# Design review: a nanobody against a DUF86 domain-containing protein

The target was a DUF86 domain-containing protein from Inhella, or possibly one domain of it.

Target sequence: MKGTPHSVDEVLRHMLEAADEIIAFVQGMDAKAFEADRKTRNAAVRSLEVIGEAARNLQRHHPEFVELHPNLPLRAAAGMRNALIHGYFEVDWPQVWTTVVRDIPALRRQVQALLVSRA

Starting nanobody, numbered sequentially rather than by an antibody scheme: DVQLVESGGGLVQPGGSLRLSCAASESISSFFLSAWYRQGPGEQRELVAVITDDGSTDYADSVKGRFTISRDNAKNMVYLLMSNLRPEDTAVYYCNRGLFGPWGQGTQVTVSS

A model of the two together, with the target as the first chain:
């Protein structure tokens, strides 16, 4: 017997939680402070990996949901996780900063709206 | 201030091919991903293809088998090779290195007989 995969709503809530963590981690910082703060930047990378894994989970277990939401960049978020895991030797910290201050709040808004609309 | 510049669009007949180019103002060898998006008239912008820094690729179902994303780190370029083009591929195409904007001007692809 195979285990039951997490529901779409469970995965979206995990994604939302990770996005909220990132936003809190970097609040009040600028790019220079973020790049210099190894603790904060490593915590942000870990939460980005959680978001990417959630996106990969949706693609693998909920393909019909993914097809219904082409404007939700799940394939790109899963690619982000793969790059962060495999890019151990040279992380592009300016790109991580742009992701956390621009893309993550936008993703959070989309995920929150989906959770509300599905309730 | 322009960071990514798309080019290579144009008018083609159905079944034709085009190669889109994305010139980056910074090195792409350290990008964790690069992507192509497109937006047709009156439509939402959609992801078309993604390539990660390890060379892994993924594609929207509507373009699988017809489009190929690639990168050339030495030239600081990302490419989208489009084959067997259809009228529904008509759109403005954008490259990006993140999940969402910022967006440039894009490059128009028009597929019509």
């Amino acid at each position: 017997m195979k285990g039951t995969p997490h529901s779409v709503d469970e995965v979206l809530r995990h994604m939302l939680e990770a996005a909220d963590e990132i936003i809190a981690f970097v609040q009040g910082m600028d790019a220079k402070a973020f790049e210099a703060d190894r603790k904060t930047r490593n915590a942000a990378v870990r939460s980005l990996e959680v978001i990417g894994e959630a996106a990969r989970n949706l693609q693998r277990h909920h393909p019909e949901f993914v097809e219904l939401h082409p404007n939700l960049p799940l394939r790109a978020a899963a690619g982000m996780r793969n790059a962060l895991i495999h890019g151990y030797f040279e992380v592009d910290w300016p790109q991580v900063w742009t992701t956390v201050v621009r893309d993550i709040p936008a993703l959070r808004r989309q995920v929150q709206a989906l959770l509300v609309s599905r309730a | 201030d322009v960071q990514l510049v798309e080019s290579g669009g144009g008018l083609v007949q159905p079944g034709g091919s085009l190669r889109l180019s994305c010139a980056a103002s910074e090195s792409i060898s350290s990008f964790f991903l690069s992507a192509w998006y497109r937006q047709g008239p009156g439509e939402q912008r959609e992801l078309v293809a993604v390539i990660t820094d390890d060379g892994s690729t993924d594609y929207a179902d509507s373009v699988k088998g017809r489009f190929t994303i690639s990168r050339d780190n030495a030239k600081n370029m990302v490419y989208l090779l489009m084959s067997n083009l259809r009228p529904e591929d008509t759109a403005v195409y954008y490259c990006n290195r993140g999940l969402f904007g910022p967006w440039g001007q894009g490059t128009q692809v028009t597929v019509s007989s």

Nothing was measured in a lab: every structure and every outcome here is a computational prediction.

## Round 1: D58H, G101V, P102I

The verdict on the D58H, G101V and P102I variant was an impaired binder, as predicted against the starting design. In the binder, Asp58 of CDR2 had formed a salt bridge with target Arg75, while Gly101 and Pro102 of CDR3 lay by target Arg102. The variant could not be placed reliably, and no single mutation could be blamed. The starting design remained the current lead.

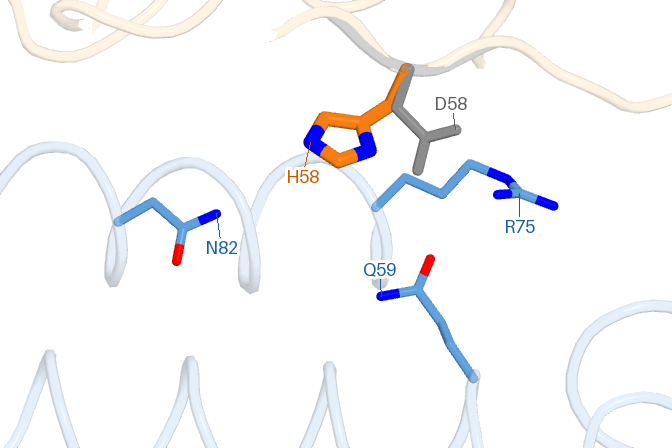
D58H laid onto the earlier pose, with the old side chain in gray, the new one in orange and target Gln59, Arg75 and Asn82 in blue. Only one of the repeated predictions is pictured each time, with dashes for its possible hydrogen bonds; the text counts only contacts that most of the models share.

## Round 2: D58Y

After D58Y, the predicted affinity for the target was lower. Tyrosine is bulky and neutral, so it could not replace the salt bridge from binder Asp58 to target Arg75. No dependable pose emerged, but the lost charge pair was a plausible cause. Aspartate was kept.

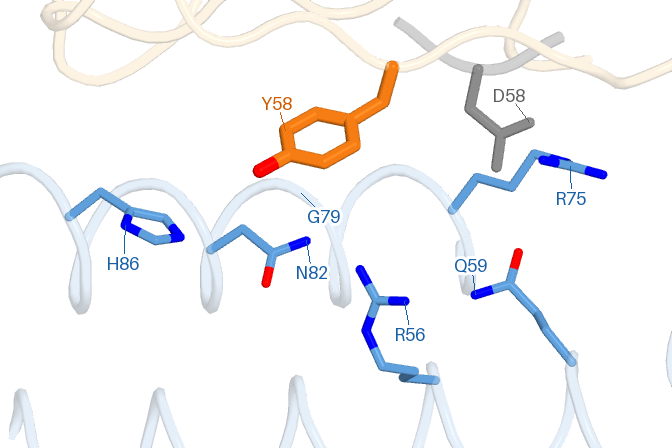
D58Y, with target residues including Arg56, Arg75 and Asn82.

## Round 3: V50W

Against the target, the V50W form was predicted to perform worse than the current lead. Binder Val50, in CDR2, had only grazed target Arg75 and Ala76. There may have been too little room for tryptophan against this helix, though the variant's placement was too uncertain to show a clash. The mutation was dropped.

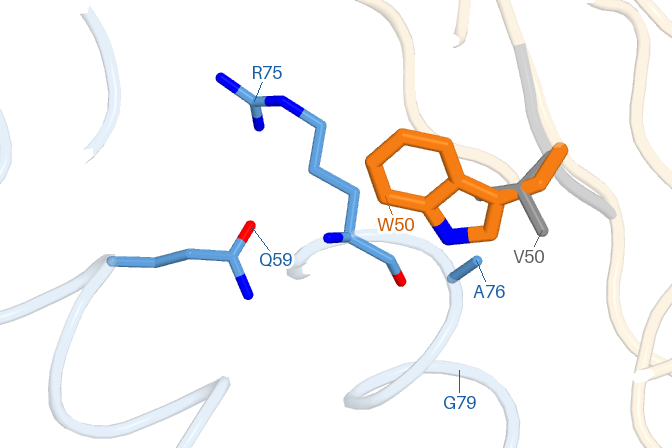
V50W laid onto the earlier pose, with target Gln59, Arg75, Ala76 and Gly79.

## Round 4: D53T, G101F

For the D53T and G101F variant, the computed verdict was an impaired binder. Both binder positions had been peripheral, with Asp53 of CDR2 brushing target Ala83 and Gly101 brushing target Arg102 and Asp103. These faint contacts did not explain the loss, and the variant had no trustworthy pose. Neither mutation was kept.

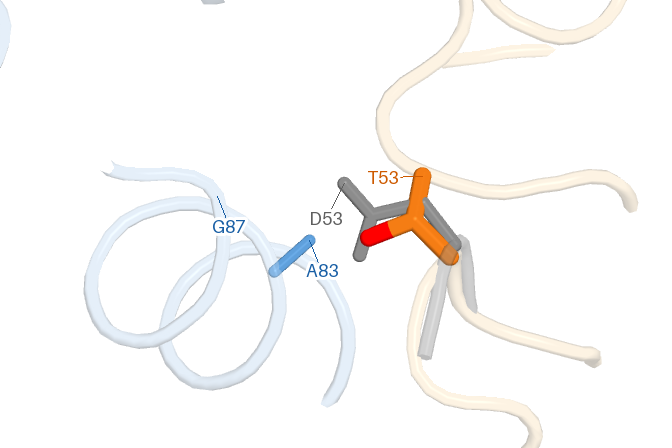
D53T laid onto the earlier pose, with target Ala83 and Gly87.

## Round 5: S30D

After S30D, the modelled affinity fell. Binder Ser30, in CDR1, had rested against target Asp92 and hydrogen-bonded to it. Aspartate would replace a small hydrogen-bond donor with a negative charge facing another, a likely penalty, although no clear pose confirmed it. The current lead stood.

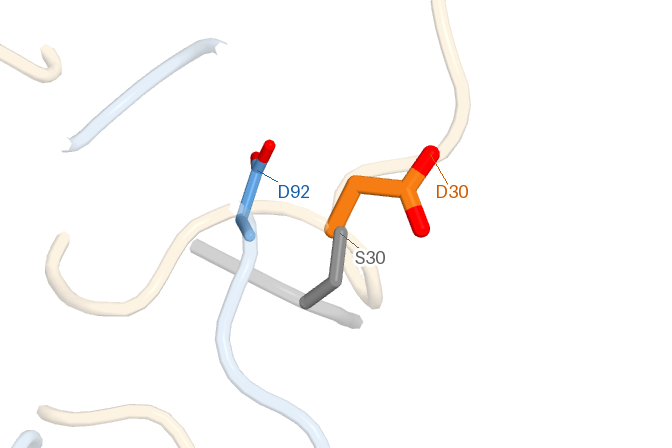
S30D, with target Asp92.

## Round 6: S30Y

The S30Y form was predicted to bind less well than the current lead, and it was discarded. Its position on the target was unresolved. Tyrosine retains a hydroxyl but holds it much farther from the backbone, so it may, like aspartate, have disrupted the close contact with target Asp92.

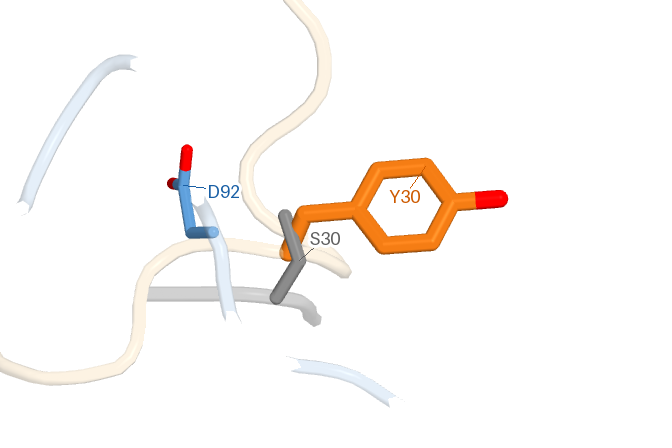
S30Y, with target Asp92.

## Round 7: S30R, T52F, R97S

The predicted verdict on the S30R, T52F and R97S variant was an improved binder, and it became the current lead. In CDR2, binder Thr52 had touched only target Gly79, whereas Phe52 covered target Ala76, Gly79 and Ala83. Such small residues leave a shallow, nonpolar patch on a helix, well suited to an aromatic ring. Binder Arg30 gave up serine's bond to target Asp92 and merely skimmed target Gln95 and Thr98. In CDR3, Ser97 had no stable contact, where Arg97 had made a backbone hydrogen bond to target Gln95.

The nanobody also shifted. Its Ser29 gained a backbone hydrogen bond to target Gln95, and its Phe31 settled against target Thr98 and Arg102. Binder Phe32, Leu33 and Gln44 lost contact with target Gln95, Met80 and Asn71, respectively. The gain could not be assigned to any one mutation.

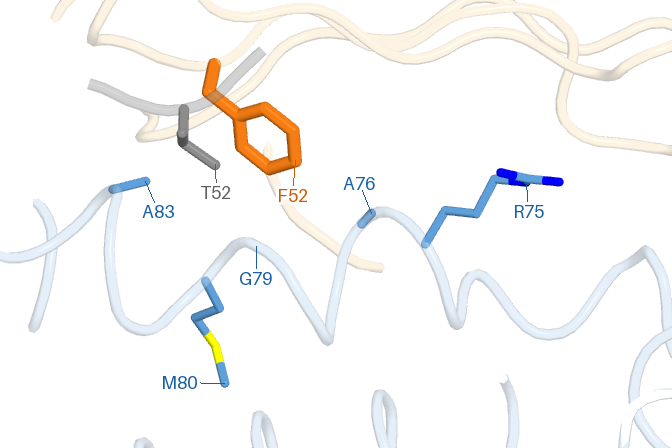
T52F, with target Arg75, Ala76, Gly79, Met80 and Ala83.

## Round 8: G101L, P102G

After G101L and P102G, the expected affinity was lower. Binder Gly101 and Pro102 had made only glancing contact with target Arg102, and the variant gave no reliable pose. Glycine permits unusual backbone angles and proline restricts them, so the mutations may have disturbed the shape of CDR3. Both were dropped.

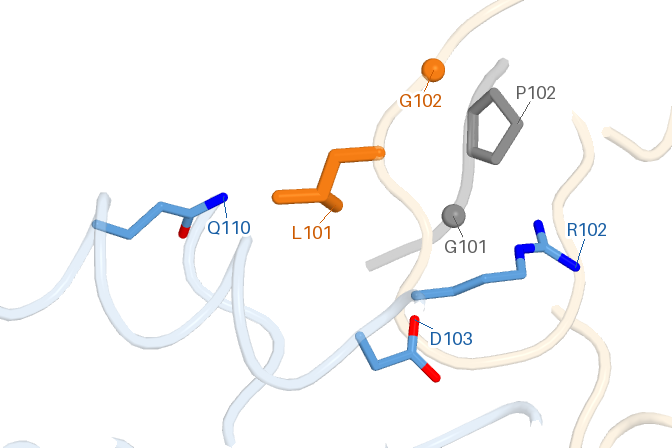
G101L and P102G laid onto the earlier pose, with target Arg102, Asp103 and Gln110.

## Round 9: F32L

Against the target, the F32L form was computed to perform worse than the current lead. Binder Phe32, in CDR1, had lain against target Met80, Ala83, Leu84 and Thr99. Leucine kept all but Thr99, and binder Leu99 lost contact with target Ala77. Target Arg75 gained a salt bridge to binder Asp61, but also a like-charged neighbor in binder Lys64. These mixed changes offered no clear cause, and the mutation was not kept.

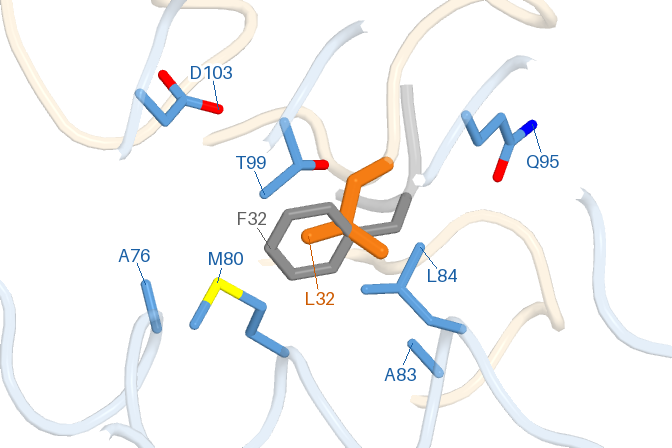
F32L, with target residues including Met80, Ala83, Leu84 and Thr99.

## Round 10: D58N

The D58N variant's predicted verdict was a severely impaired binder. Asparagine nearly matches aspartate in size and shape, but lacks the charge with which binder Asp58 paired with target Arg75. No convincing pose remained. So large an effect from so small a change suggested that the charge itself mattered, and aspartate stayed.

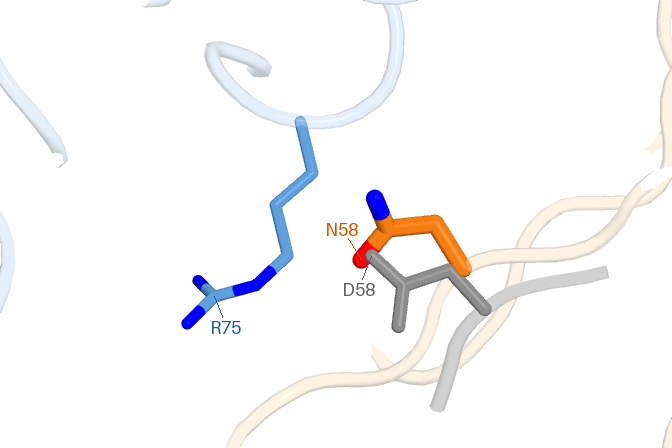
D58N, with target Arg75.

## Round 11: S97G, F100L

After S97G and F100L, the predicted affinity was far lower. Binder Ser97 had no lasting target contact, but Phe100 had nestled among target Pro73, Asp103, Ala106, Leu107 and Gln110, with a backbone hydrogen bond to that aspartate. Leucine might have underfilled this site, and glycine might have loosened CDR3. The two effects could not be separated, the pose was uncertain, and both mutations were discarded.

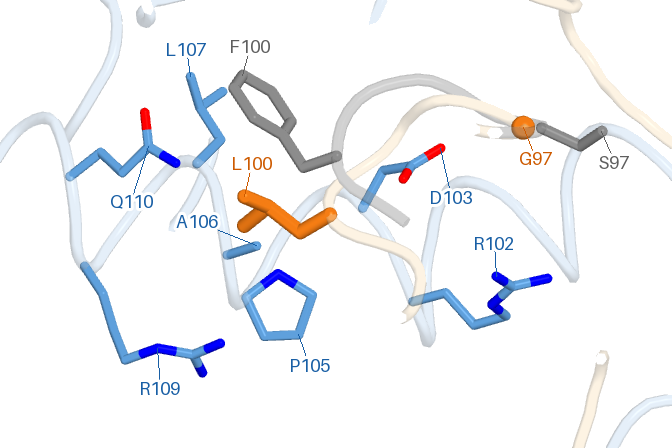
F100L and S97G laid onto the earlier pose, with target residues including Asp103, Ala106, Leu107 and Gln110.

## Round 12: F52A, D53N, L99Y

The form carrying F52A, D53N and L99Y was predicted to perform far worse than the current lead. Alanine removed the ring that had covered target Ala76, Gly79 and Ala83. Tyrosine added bulk where binder Leu99 had fitted against target Ala76, Ala77 and Asp103. Asparagine neutralized binder Asp53, which had hydrogen-bonded to target Gln95 near target Asp92. Either packing change could have been costly, but neither was isolated and no firm pose emerged. Nothing was carried forward.

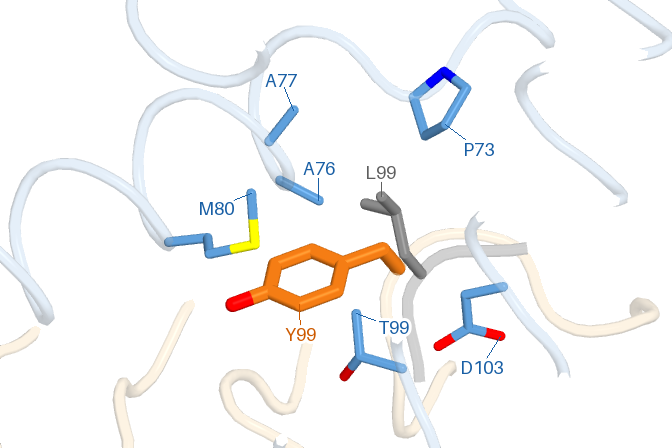
L99Y, with target residues including Pro73, Ala76, Ala77 and Asp103.

## Round 13: R30S, F32N, Y59F

For the R30S, F32N and Y59F variant, the modelled verdict was a much poorer binder. Binder Arg30 had only skimmed the target, and Tyr59 in CDR2 had just reached target Arg75. F32N was the natural suspect, since it put a polar amide where a ring had met target Met80 and Leu84. The variant could not be placed with confidence, and all three mutations were dropped.

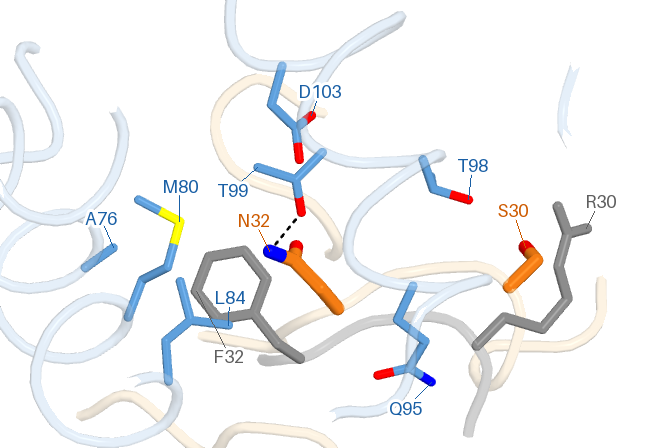
F32N and R30S, with target residues including Met80, Leu84, Gln95 and Thr98.

## Round 14: F32Q, S97E, L99I

After F32Q, S97E and L99I, the computed affinity dropped sharply. Glutamine again made binder position 32 polar, glutamate added charge at a position without a stable contact, and isoleucine changed the branching of a side chain that had fitted against target Ala76 and Ala77. Any of these could have contributed. No credible pose was found, and the current lead was unchanged.

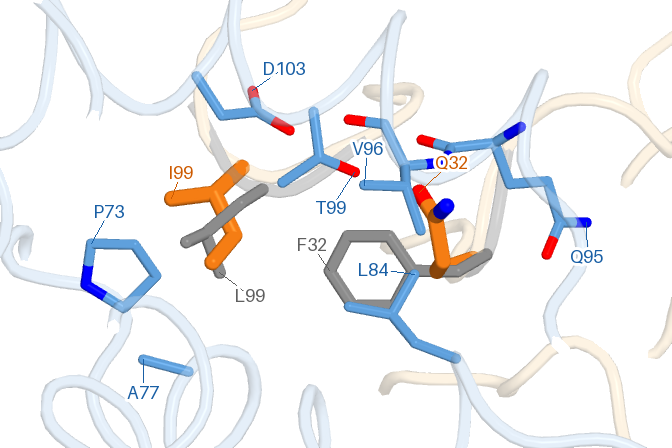
F32Q and L99I laid onto the earlier pose, with target residues including Pro73, Ala77, Leu84 and Asp103.

## Round 15: F32Q

Against the target, the F32Q form was predicted to fare far worse than the current lead, and it was set aside. This mutation alone was thus enough for a large loss. Although the pose was unresolved, the likely reason was that an amide gives up hydrogen bonds to water and gains little from target Met80, Ala83 and Leu84.

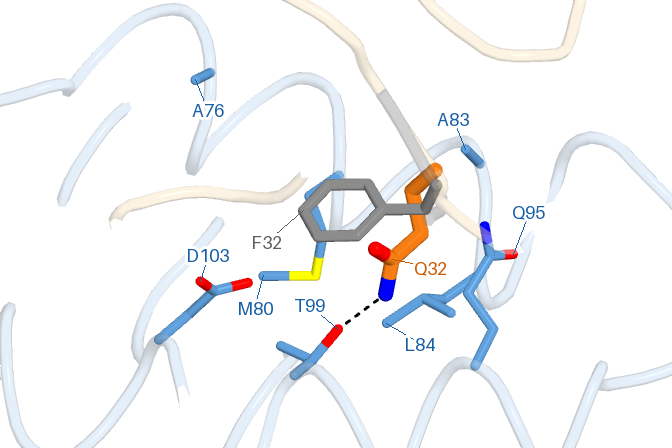
F32Q, with target residues including Met80, Ala83, Leu84 and Thr99.

## Round 16: F32V

The computed verdict on the F32V variant was an improved binder, and it became the current lead. Binder Val32 kept contact with target Ala83 and Leu84 but not with target Met80 or Thr99. The framework engaged more closely: binder Gln44 met target Asn71, binder Leu47 met target Pro73, and binder Asp61 formed a salt bridge with target Arg75. Meanwhile, binder Leu33 left target Ala76, and binder Phe100 lost its packing and hydrogen bond with target Asp103.

Leucine had also lost target Thr99 and gained that salt bridge, so neither change explained the opposite outcomes. Valine's compact, nonpolar shape may have let the whole nanobody seat better.

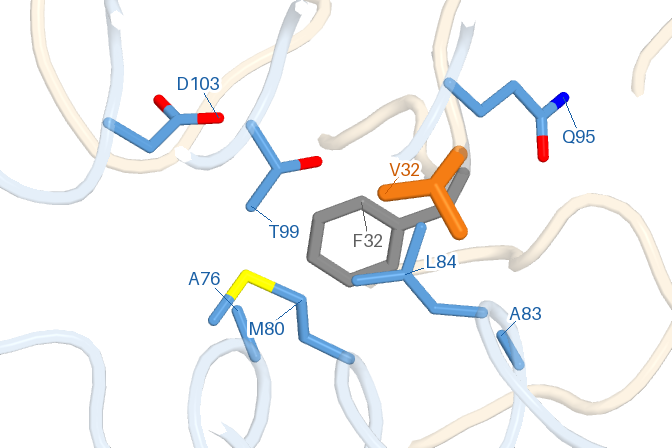
F32V, with target residues including Met80, Ala83, Leu84 and Thr99.

## Round 17: D53S

After D53S, the predicted affinity was higher. Binder Asp53 had hydrogen-bonded to target Gln95 while sitting near the negative charge of target Asp92. Serine kept the bond and removed the repulsion, which probably accounted for the gain. Binder Val32 also picked up contact with target Met80. The mutation was carried forward.

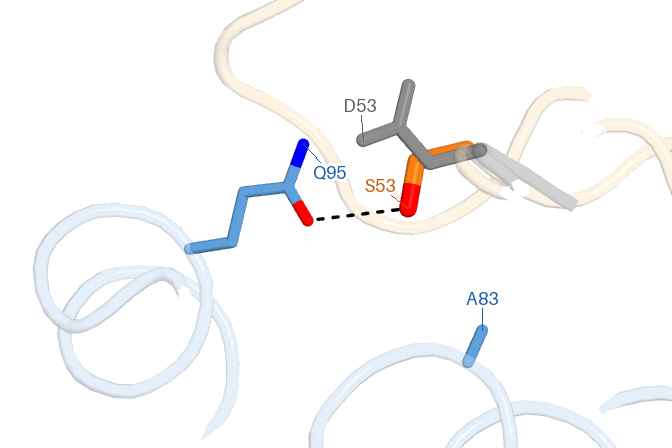
D53S, with target Ala83 and Gln95.

## Round 18: S34M, Y59F

The form with S34M and Y59F was predicted to outperform the current lead, and replaced it. Binder position 34, in CDR1, had no stable target contact as either serine or methionine. Binder position 59 kept its backbone hydrogen bond to target Arg75, which needs no tyrosine hydroxyl. The only new contact was a hydrogen bond from binder Ser97 to target Arg102. The benefit may therefore have been indirect, and neither mutation could be credited alone.

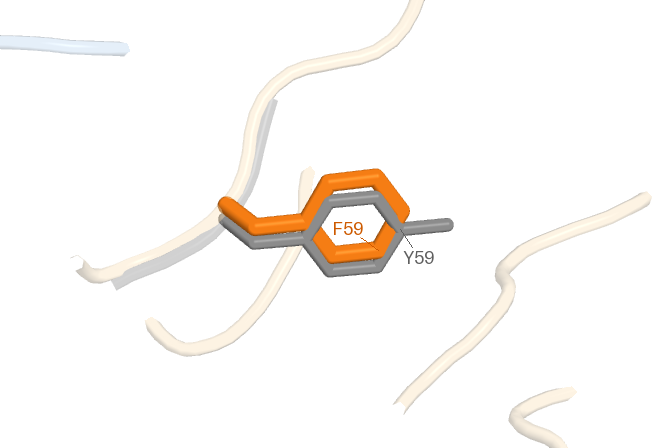
Y59F, with no target residue close enough to be drawn.

## Round 19: D58Q, F59D

For the D58Q and F59D variant, the predicted verdict was an impaired binder. Binder Gln58 still lay against target Arg75 and hydrogen-bonded to the backbone of target Arg75 and Ala76, but the salt bridge was gone. Binder Asp59 kept the backbone bond to that arginine. In the framework, Tyr37 lost target Pro73, and Leu47 lost target Arg75 and Ala76. The result fitted a need for charge at binder position 58, though F59D may have contributed. Neither mutation was kept.

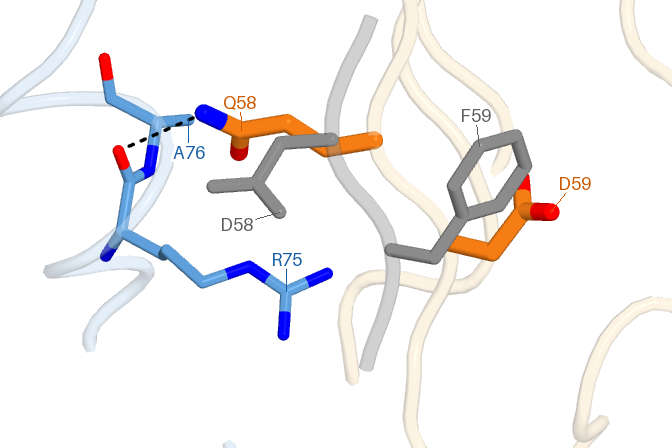
D58Q and F59D, with target Arg75 and Ala76.

## The final design

The best design overall came from round 18 and carried S30R, F32V, S34M, T52F, D53S, Y59F and R97S. It was predicted to bind far better than the starting nanobody, with a confidently modelled interface.

Final sequence: DVQLVESGGGLVQPGGSLRLSCAASESISRFVLMAWYRQGPGEQRELVAVIFSDGSTDFADSVKGRFTISRDNAKNMVYLLMSNLRPEDTAVYYCNSGLFGPWGQGTQVTVSS

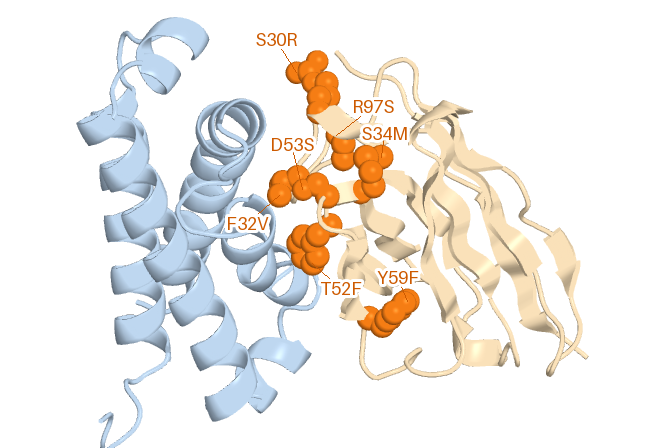
The whole final complex, with the target in pale blue, the binder in pale orange and the side chains that differ from the start as orange spheres.

## What this target wants from a binder

The predictions favored aspartate at binder position 58, paired with target Arg75. Every variant that removed this charge did worse, even with asparagine as the only change. Binder Asp61 and the backbone of binder Phe59 held the same arginine, while framework residues Tyr37 and Gln44 to Leu47 lined the target loop from Pro70 to Pro73.

Along the target's helices, the predictions favored nonpolar side chains of particular shapes. Binder Phe52 covered target Ala76, Gly79, Met80 and Ala83. At binder position 32, facing target Ala83 and Leu84, valine beat phenylalanine, leucine did worse than phenylalanine, and amide-bearing variants did far worse. Binder Leu99 and Phe100 spanned the surface from target Ala77 and Met80 to target Leu107 and Gln110. Binder positions 52, 99 and 100 were changed only in combinations, so their preferences are less certain.

Near target Asp92 and Gln95, the predictions favored a neutral hydrogen-bonding residue, serine, at binder position 53. They disfavored aspartate there and, in the starting pose, aspartate or tyrosine at binder position 30. Tryptophan at binder position 50 also fared poorly, as did every combination that replaced binder Gly101 or Pro102.